# A nanobody against a rhodanese-like domain

The binder, a nanobody, covered a largely helical surface of a rhodanese-like domain-containing protein from Alphaproteobacteria. All structures and outcomes described here were computed, and none was measured.

Target sequence: MVDTQTVRARLDDGRDDWTLLDVREIGEVEDASIAAARHIYLGHLNEEWQELDKDRAYTLMCASGKRATVAAGWLASKGFEKLDIYLGSMGAWQASQDQRD

Starting nanobody: QVQLVESGGGLVQAGGSLRLSCAASGFTSNIYVTHWYRQAPGKEREWVAAIIIVNGRTHYADSVKGRFTISRDNAKNTVYLQMNSLKPEDTAVYYCNVDTLDPDFRFYEYWGQGTQVTVSS

Co-folded model of the target and the binder:
């Protein structure tokens, strides 16, 4: 599990071997999101998971981390090995006040 | 009828051990993650441990690593928290929490009623 500082550092590094994956509903993402995050709604993950690369590292996120943990468990059952979870997720991110002015 | 029932709490002296159980019944959705949380009087609820059902991986808060072990019995749909080397600061109500997906991949979470653990010095 990873915190906001780790996620921010990974985003700042601009790594091309890692993806932040937001599994929230589309309405939640439209209301507030992390711009660099890829979005796959959890409810569609069983249909869209094959678009993901199993050799790539993924950090899962949602509003608080609980849906992300379920998504990570499910992806692990599909053979994904490089998974972690952004604990606190969008809630923690907003509290850190990341602005894009 | 969905139920989560915690048991195994009690009063124990510092350095002692307890094993908590969380028995799940009535679920039609798949349980993917079981958590233990705790809440001491006047404090916010604190995450303690999790087990990911699909692969058996376990995770722990730093405050309990090396002392607590989460495990499950696949046959009985029960998750355990073995608590060793207990400290007075472990005194809290311990809650079982499960995260589920139904067949339509809708997420639901469920909480138990809690079991009290009291560690005296």
């Amino acid at each position: 599990m990873v915190d906001t500082q780790t996620v921010r550092a990974r985003l700042d590094d601009g790594r091309d071997d890692w993806t932040l994956l937001d599994v929230r509903e589309i309405g939640e993402v439209e209301d507030a999101s992390i711009a660099a995050a890829r979005h796959i709604y959890l409810g569609h993950l069983n249909e869209e998971w094959q678009e993901l690369d199993k050799d790539r590292a993924y950090t899962l996120m949602c509003a608080s981390g609980k849906r992300a943990t379920v998504a990570a468990g499910w992806l692990a059952s599909k053979g994904f090995e490089k998974l972690d979870i952004y604990l606190g997720s969008m809630g923690a991110w907003q509290a850190s006040q990341d602005q894009r002015d | 009828q969905v139920q989560l029932v915690e048991s195994g709490g009690g009063l124990v002296q510092a350095g002692g051990s307890l094993r908590l159980s969380c028995a799940a019944s009535g679920f039609t959705s798949n349980i993917y993650v079981t958590h233990w949380y705790r809440q001491a009087p006047g404090k916010e609820r604190e995450w303690v441990a999790a087990i990911i059902i699909v692969n058996g991986r376990t995770h722990y808060a730093d405050s309990v690593k090396g002392r607590f072990t989460i495990s499950r019995d696949n046959a009985k749909n029960t998750v355990y928290l073995q608590m060793n080397s207990l400290k007075p600061e472990d005194t809290a109500v311990y809650y079982c929490n499960v995260d589920t997906l139904d067949p339509d991949f809708r997420f639901y979470e469920y909480w138990g009623q809690g079991t009290q653990v009291t560690v005296s010095s």

The target surface included a hydrophobic patch around Val70 and Trp74, flanked by the charged Lys66. Numbering runs sequentially along each chain, without an antibody scheme. Each variant was built on and compared with the current lead, the best design at that point. Replaced residues belong to the binder, and their contact partners to the target.

## The hydrophobic patch and its flanks

In p.Tyr32Arg + p.Val33Ile, the original CDR1 tyrosine had lain against target Val70 and Trp74, and the valine against Thr69 and Val70. The probable result was a large loss in affinity. No reliable pose emerged, perhaps because charge and extra bulk suited this patch poorly.

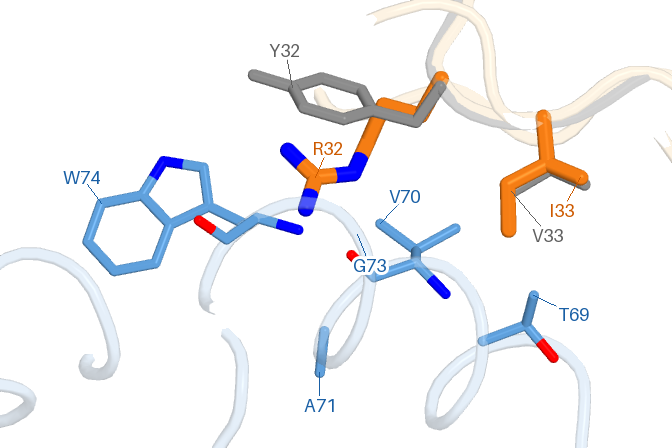
Overlay of p.Tyr32Arg + p.Val33Ile on the earlier pose near target Thr69, Val70 and Trp74, with old side chains gray, new ones orange and target residues blue. The close-ups each come from a single predicted structure, whose polar contacts are dashed; only those that persist from model to model count as bonds in the text.

The variant p.Tyr32Arg + p.Asp99His + p.Phe105Ser + p.Phe107Tyr also reached CDR3. Asp99 had formed a salt bridge with target Lys66, Phe105 had touched Gly43, Asn46 and Trp74, and Phe107 had touched Lys66, Arg67 and Val70. Predicted affinity fell sharply, and the binder's placement was uncertain. Losing aromatic packing and a charge pair together may have been responsible.

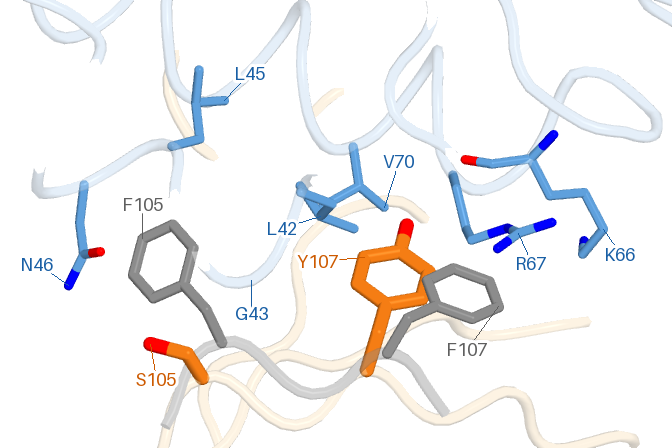
Overlay of p.Phe105Ser + p.Phe107Tyr near target Gly43, Asn46 and Val70.

With p.Leu101Lys + p.Phe105Arg, the same phenylalanine changed alongside a leucine that had rested on target Leu42 and Val70. The modelled interface was much less stable, with no dependable pose. Burying positive charges against nonpolar residues was probably costly.

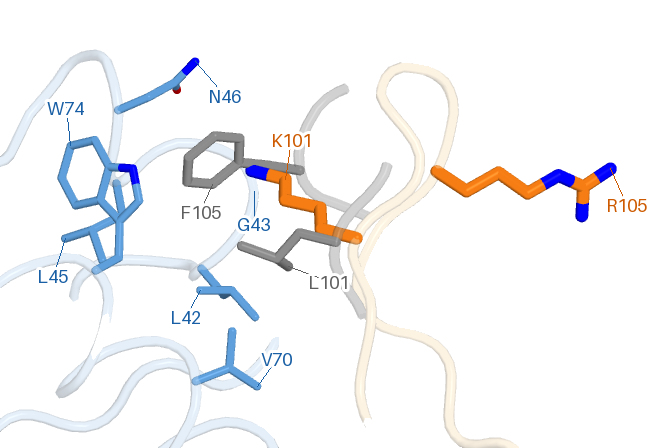
Overlay of p.Leu101Lys + p.Phe105Arg near target Leu42, Val70 and Trp74.

Next came p.Tyr32Asn + p.His35Asp + p.His59Ile + p.Asp99Met. Tyr32 had covered target Val70 and Trp74, and Asp99 had paired with Lys66, which His35 only grazed; His59 had no steady partner. The variant was predicted to bind more strongly and became the current lead. Asn32 kept Val70, Met99 packed against Lys66 and Val70, and Ile59 reached Met1, while Asp35 made no lasting contact. Added nonpolar packing may have outweighed the lost salt bridge and Asn97's lost hydrogen bond to Lys66.

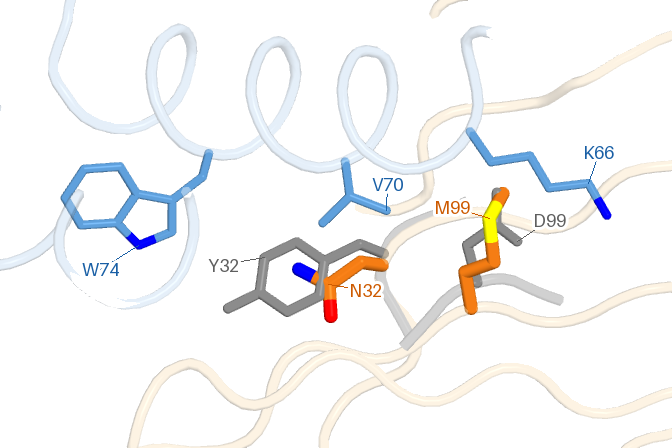
Close-up of p.Tyr32Asn + p.Asp99Met with target Lys66, Val70 and Trp74.

In p.Ile59Asn + p.Phe105Tyr, the isoleucine had touched target Met1, and the ring had lain among Gly43, Leu45, Asn46 and Trp74. A large loss in affinity appeared likely, and no pose was trustworthy. Both replacements added polarity, possibly where it could not be satisfied.

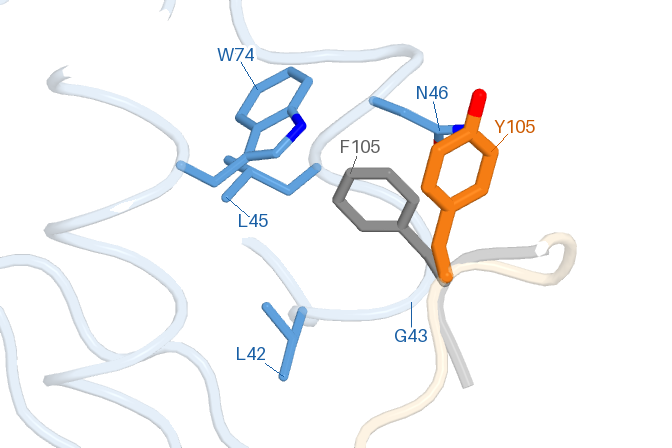
Overlay of p.Phe105Tyr near target Gly43, Leu45, Asn46 and Trp74.

The same sites changed in p.Asn32Arg + p.Ile59His + p.Met99Asn + p.Phe105Met, along with Asn32 on target Val70 and Met99 on Lys66 and Val70. Relative to the current lead, computed affinity was lowered. Arg32 and His59 kept their partners, but Asn99 lost Lys66 and Met105 lost Leu45. Flexible methionine may have filled the site less well than a ring.

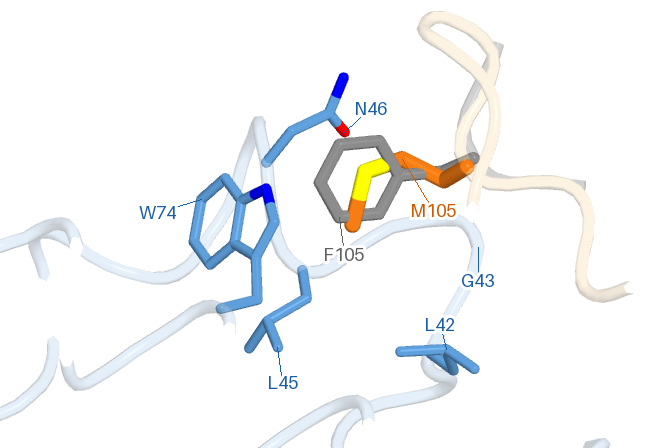
Close-up of p.Phe105Met with target Gly43, Leu45 and Trp74.

## Around Lys66 and Val70

In p.Thr28Ile + p.Arg57Ser + p.Met99Ile + p.Glu109Asp, Thr28 had lacked a steady partner and Arg57 had brushed target Leu83. Met99 had touched Lys66 and Val70, and Glu109 had paired with Lys66. The predicted interface was far less stable and could not be placed reliably. The shorter aspartate may have reached the lysine less easily.

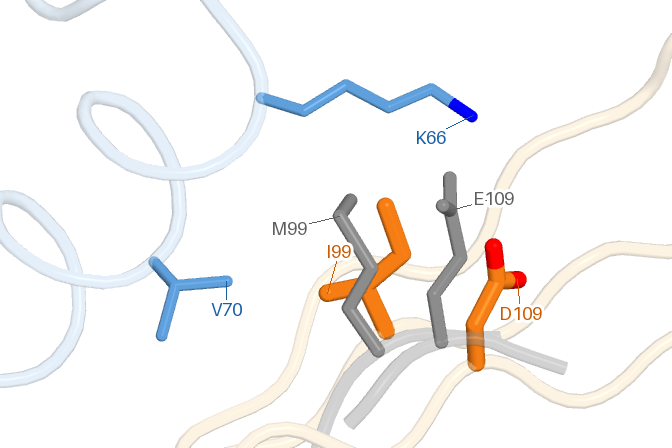
Close-up of p.Met99Ile + p.Glu109Asp with target Lys66 and Val70.

The pair p.Met99Ile + p.Leu101Phe altered that methionine and the leucine on target Leu42 and Val70. Binding was expected to be much weaker, and the pose was uncertain. Both replacements were hydrophobic, so branching or bulk was the likelier problem.

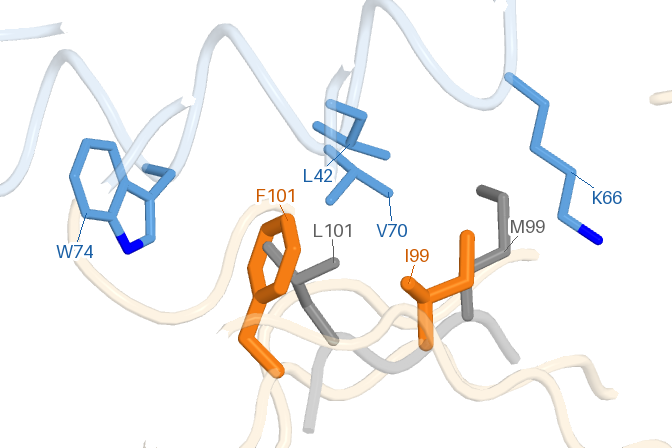
Close-up of p.Met99Ile + p.Leu101Phe with target Leu42, Lys66 and Val70.

In p.Asp35His + p.Val54Ala + p.Asn97Trp + p.Met99Asn, neither Asp35 nor Asn97 had held a steady contact. Val54 had touched target Ser77, and Met99 had touched Lys66 and Val70. Affinity probably rose, and this variant became the current lead. The restored His35 hydrogen-bonded to Thr69 and, like Trp97, packed against Lys66. Ala54 met Ala76 and Ser77, while Asn99 kept Val70 and hydrogen-bonded to Trp74. Binder Asn32 also gained hydrogen bonds to the backbone of target Val70 and Trp74. This suggested a better seating on the helix, though no single replacement could be credited.

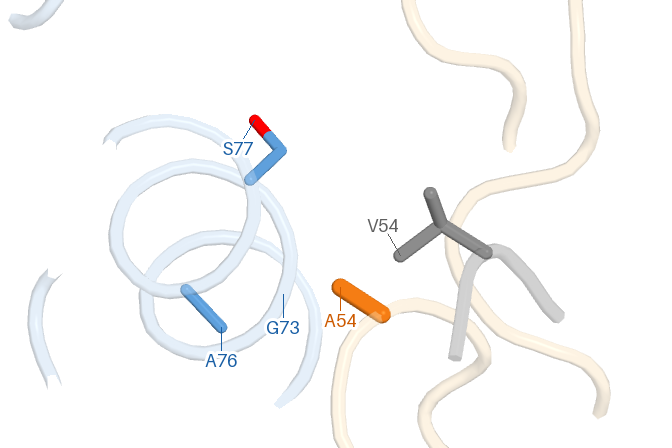
Close-up of p.Val54Ala with target Gly73, Ala76 and Ser77.

The variant p.Ile59His + p.Trp97Asn + p.Pro103Ser + p.Phe107Tyr changed residues that had touched target Met1, Lys66, no steady partner and Val70, respectively. Predicted affinity dropped. His59 added Ile85, Asn97 hydrogen-bonded to Lys66 and Tyr107 added Arg67, but binder Asn32 lost its bond to target Trp74. Tryptophan's broad face may have suited the lysine's aliphatic stem better than a small amide did.

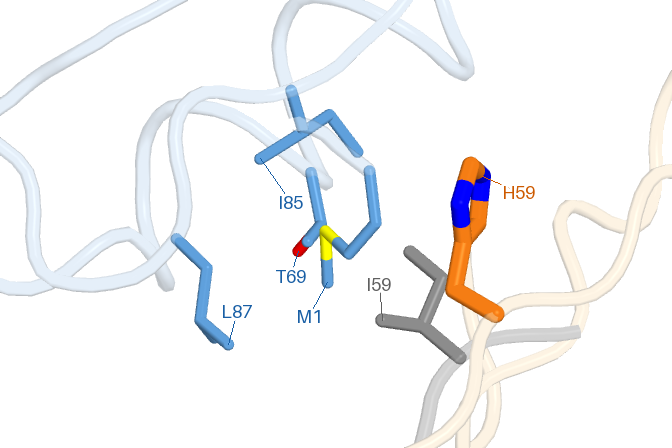
Close-up of p.Ile59His with target Met1, Thr69 and Ile85.

In p.Asn30Ser + p.Trp97Asn + p.Pro103Ser + p.Phe107Tyr, the same CDR3 replacements accompanied one at Asn30, which had no steady partner. The modelled interface was much less stable. Tyr107 touched target Leu42 and Val70, but Asn97 scarcely reached Lys66, and the hydrogen bonds from His35 to Thr69 and from Asn32 to Trp74 disappeared. Removing Trp97 may again have unsettled CDR1.

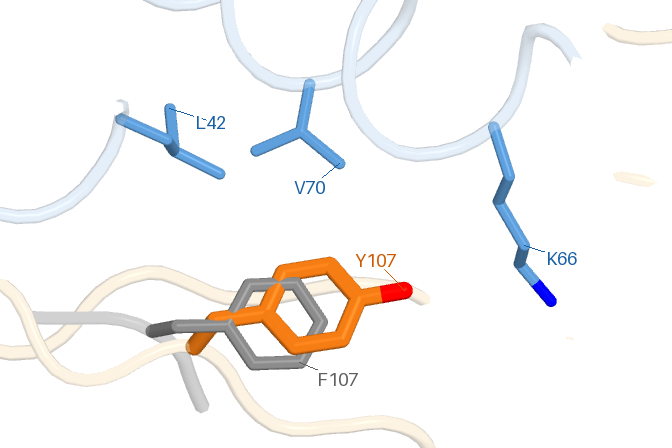
Close-up of p.Phe107Tyr with target Leu42, Lys66 and Val70.

## The CDR2 edge and the CDR3 contacts

In p.Ile52Glu + p.Asn55Ser + p.Asn99Leu + p.Glu109Asp, Ile52 had lightly touched target Thr69, Ala72, Gly73 and Ile85, and Asn55 had rested on Ala76. Asn99 had bonded to Trp74, and Glu109 had paired with Lys66. Far weaker binding was predicted, without a credible pose. The glutamate at position 52 probably lacked a compensating charge.

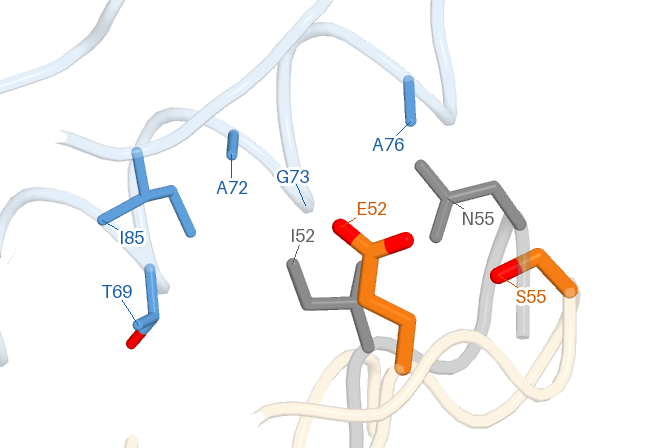
Overlay of p.Ile52Glu + p.Asn55Ser near target Ala72, Gly73 and Ala76.

The variant p.Asn55Arg + p.Arg57Asp + p.Asn99Glu + p.Phe107Leu changed Asn55 on target Ala76, Arg57 bonded to the Leu83 backbone, and Asn99 and Phe107 on Val70. A large affinity loss was probable, and placement was unreliable. Aspartate could not donate arginine's hydrogen bond, which may have contributed.

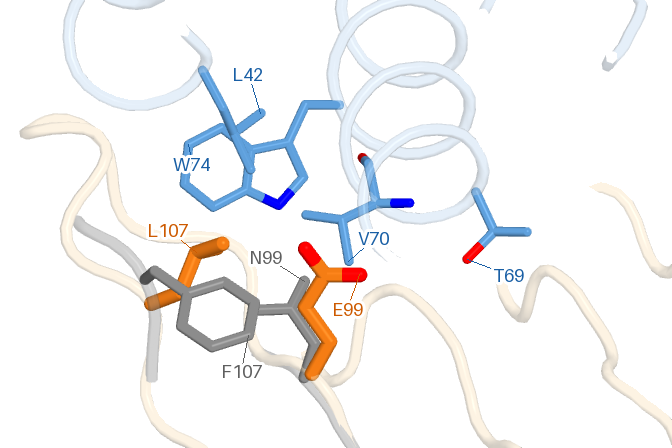
Overlay of p.Asn99Glu + p.Phe107Leu near target Val70 and Trp74.

In p.His35Ser + p.Trp97Gly + p.Asp104Tyr + p.Phe107Leu, His35 and Trp97 had flanked target Lys66, Asp104 had grazed Asn46, and Phe107 had touched Val70. Computed affinity was lowered. Leu107 kept Val70 and Tyr104 brushed Gly43, but Ser35 and Gly97 held no steady contacts. These small residues presumably left the lysine poorly covered.

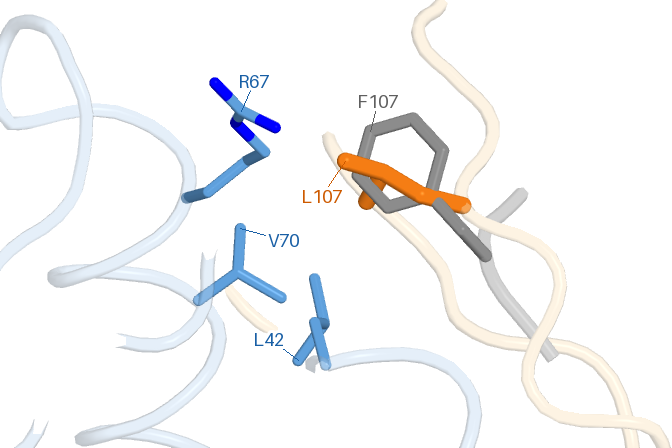
Close-up of p.Phe107Leu with target Leu42, Arg67 and Val70.

The pair p.Pro103Ser + p.Phe107Tyr changed a proline with no steady partner and the ring on target Val70. The predicted interface was more stable, and the variant became the current lead. Tyr107 stayed on Val70, binder Val33 regained it, and Ser103 remained free. These contacts did not clearly explain the gain. The result did implicate the shared p.Trp97Asn in the earlier losses that included this pair.

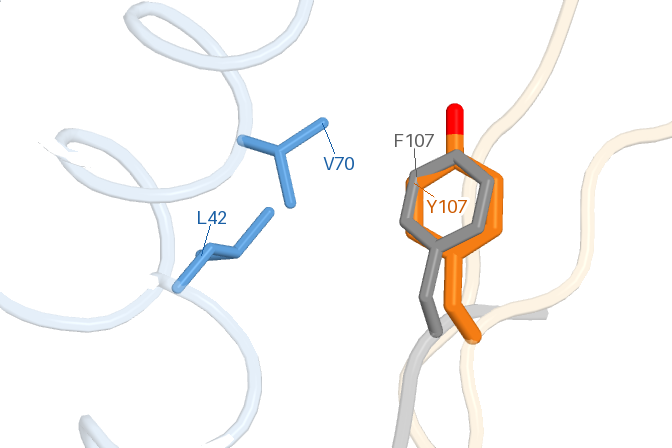
Close-up of p.Phe107Tyr with target Leu42 and Val70.

## The central helix and its margins

In p.Val33Leu + p.Asn99Ile + p.Phe105Tyr + p.Tyr107Trp, Val33, Asn99 and Tyr107 had all touched target Val70, while Phe105 had lain beside Gly43 and Trp74. Binding was expected to weaken greatly, and no dependable pose was found. Larger side chains may have crowded the helix.

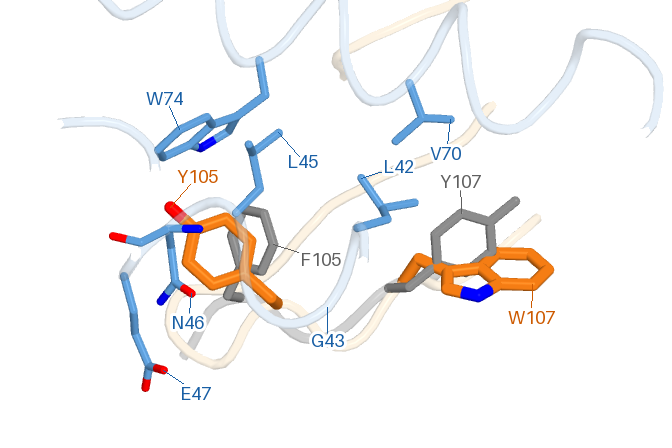
Overlay of p.Phe105Tyr + p.Tyr107Trp near target Gly43, Val70 and Trp74.

With p.Ala54Asn + p.Tyr107Leu, the alanine had sat against target Ala76 and Ser77, and the tyrosine against Val70. Affinity probably fell steeply, and the pose was uncertain. Leu107 had previously kept its contact, so crowding by Asn54 was a plausible but unproven cause.

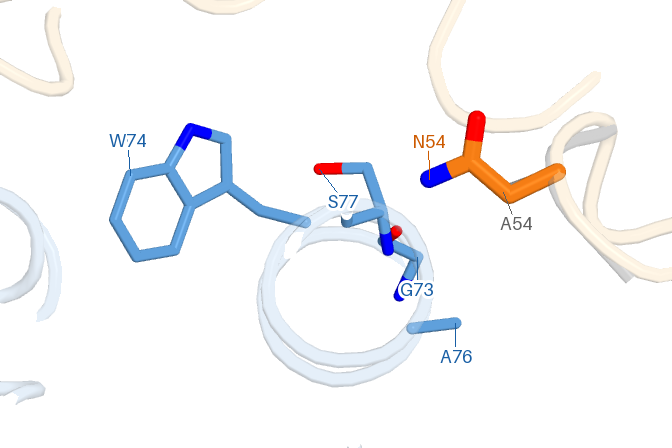
Overlay of p.Ala54Asn near target Gly73, Ala76 and Ser77.

The variant p.Ile59Met + p.Leu101Met + p.Tyr107Thr + p.Glu109Ile changed residues on target Met1, the Val70 and Trp74 patch, Val70 and Lys66, respectively. Predicted affinity was greatly reduced, with no reliable placement. Giving up both an aromatic ring and the salt bridge may have been too costly.

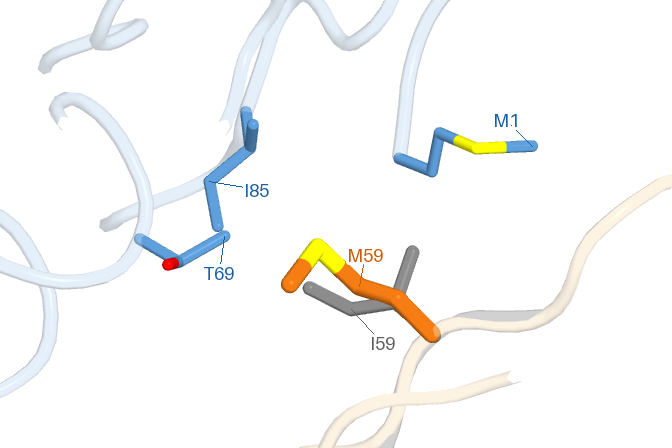
Overlay of p.Ile59Met near target Met1, Thr69 and Ile85.

In p.Asn32Ile + p.Val33Trp + p.Ile59Leu + p.Trp97Arg, Asn32 had bonded to the target backbone, Val33 had touched Thr69 and Val70, Ile59 had met Met1, and Trp97 had covered Lys66. The modelled interface was far less stable and lacked a credible pose. Lost hydrogen bonds, added bulk and an arginine beside the lysine could each have contributed.

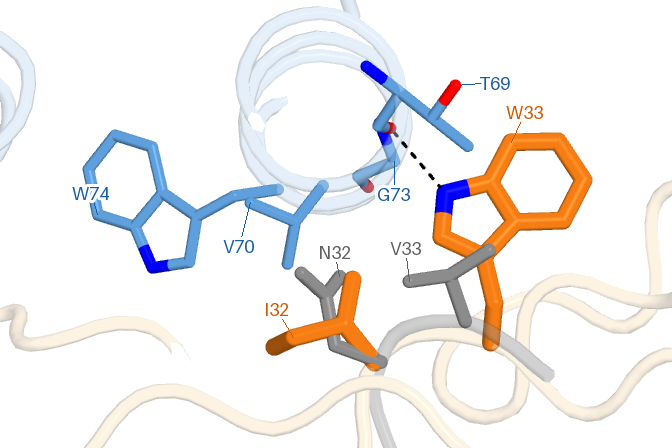
Overlay of p.Asn32Ile + p.Val33Trp near target Val70, Gly73 and Trp74.

## What the target surface favored

The best design carried p.Tyr32Asn + p.Val54Ala + p.His59Ile + p.Asn97Trp + p.Asp99Asn + p.Pro103Ser + p.Phe107Tyr. It was predicted to bind far better than the starting nanobody, with moderate confidence in its interface.

Final nanobody: QVQLVESGGGLVQAGGSLRLSCAASGFTSNINVTHWYRQAPGKEREWVAAIIIANGRTIYADSVKGRFTISRDNAKNTVYLQMNSLKPEDTAVYYCWVNTLDSDFRYYEYWGQGTQVTVSS

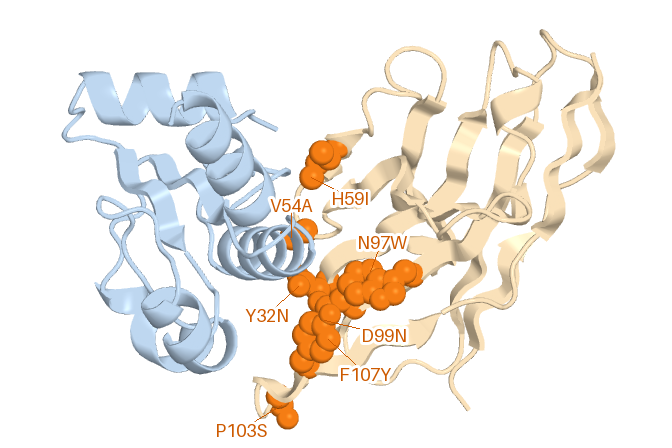
The final complex, with the target pale blue, the binder pale orange and side chains differing from the start shown as orange spheres.

The predictions favored close, uncharged packing around target Val70 and Trp74, supplied by binder Val33, Asn99, Leu101 and Tyr107, with Phe105 extending to Gly43, Leu45 and Asn46. A compact amide at binder position 32 bonded to the helix backbone. Target Lys66 was best served by the rings of His35 and Trp97 and the charge of Glu109, with His35 also bonding to Thr69. At the edge, the models favored small Ala54 against Ala76 and Ser77, nonpolar Ile52 over Ala72 and Gly73, Ile59 on Met1, and Arg57 bonding to the Leu83 backbone.

Because replacements were always combined, the cautions apply to patterns rather than single residues. The predictions argued against new charges on the hydrophobic patch, enlarging binder Val33, replacing Phe105 or Trp97, and shortening or neutralizing Glu109.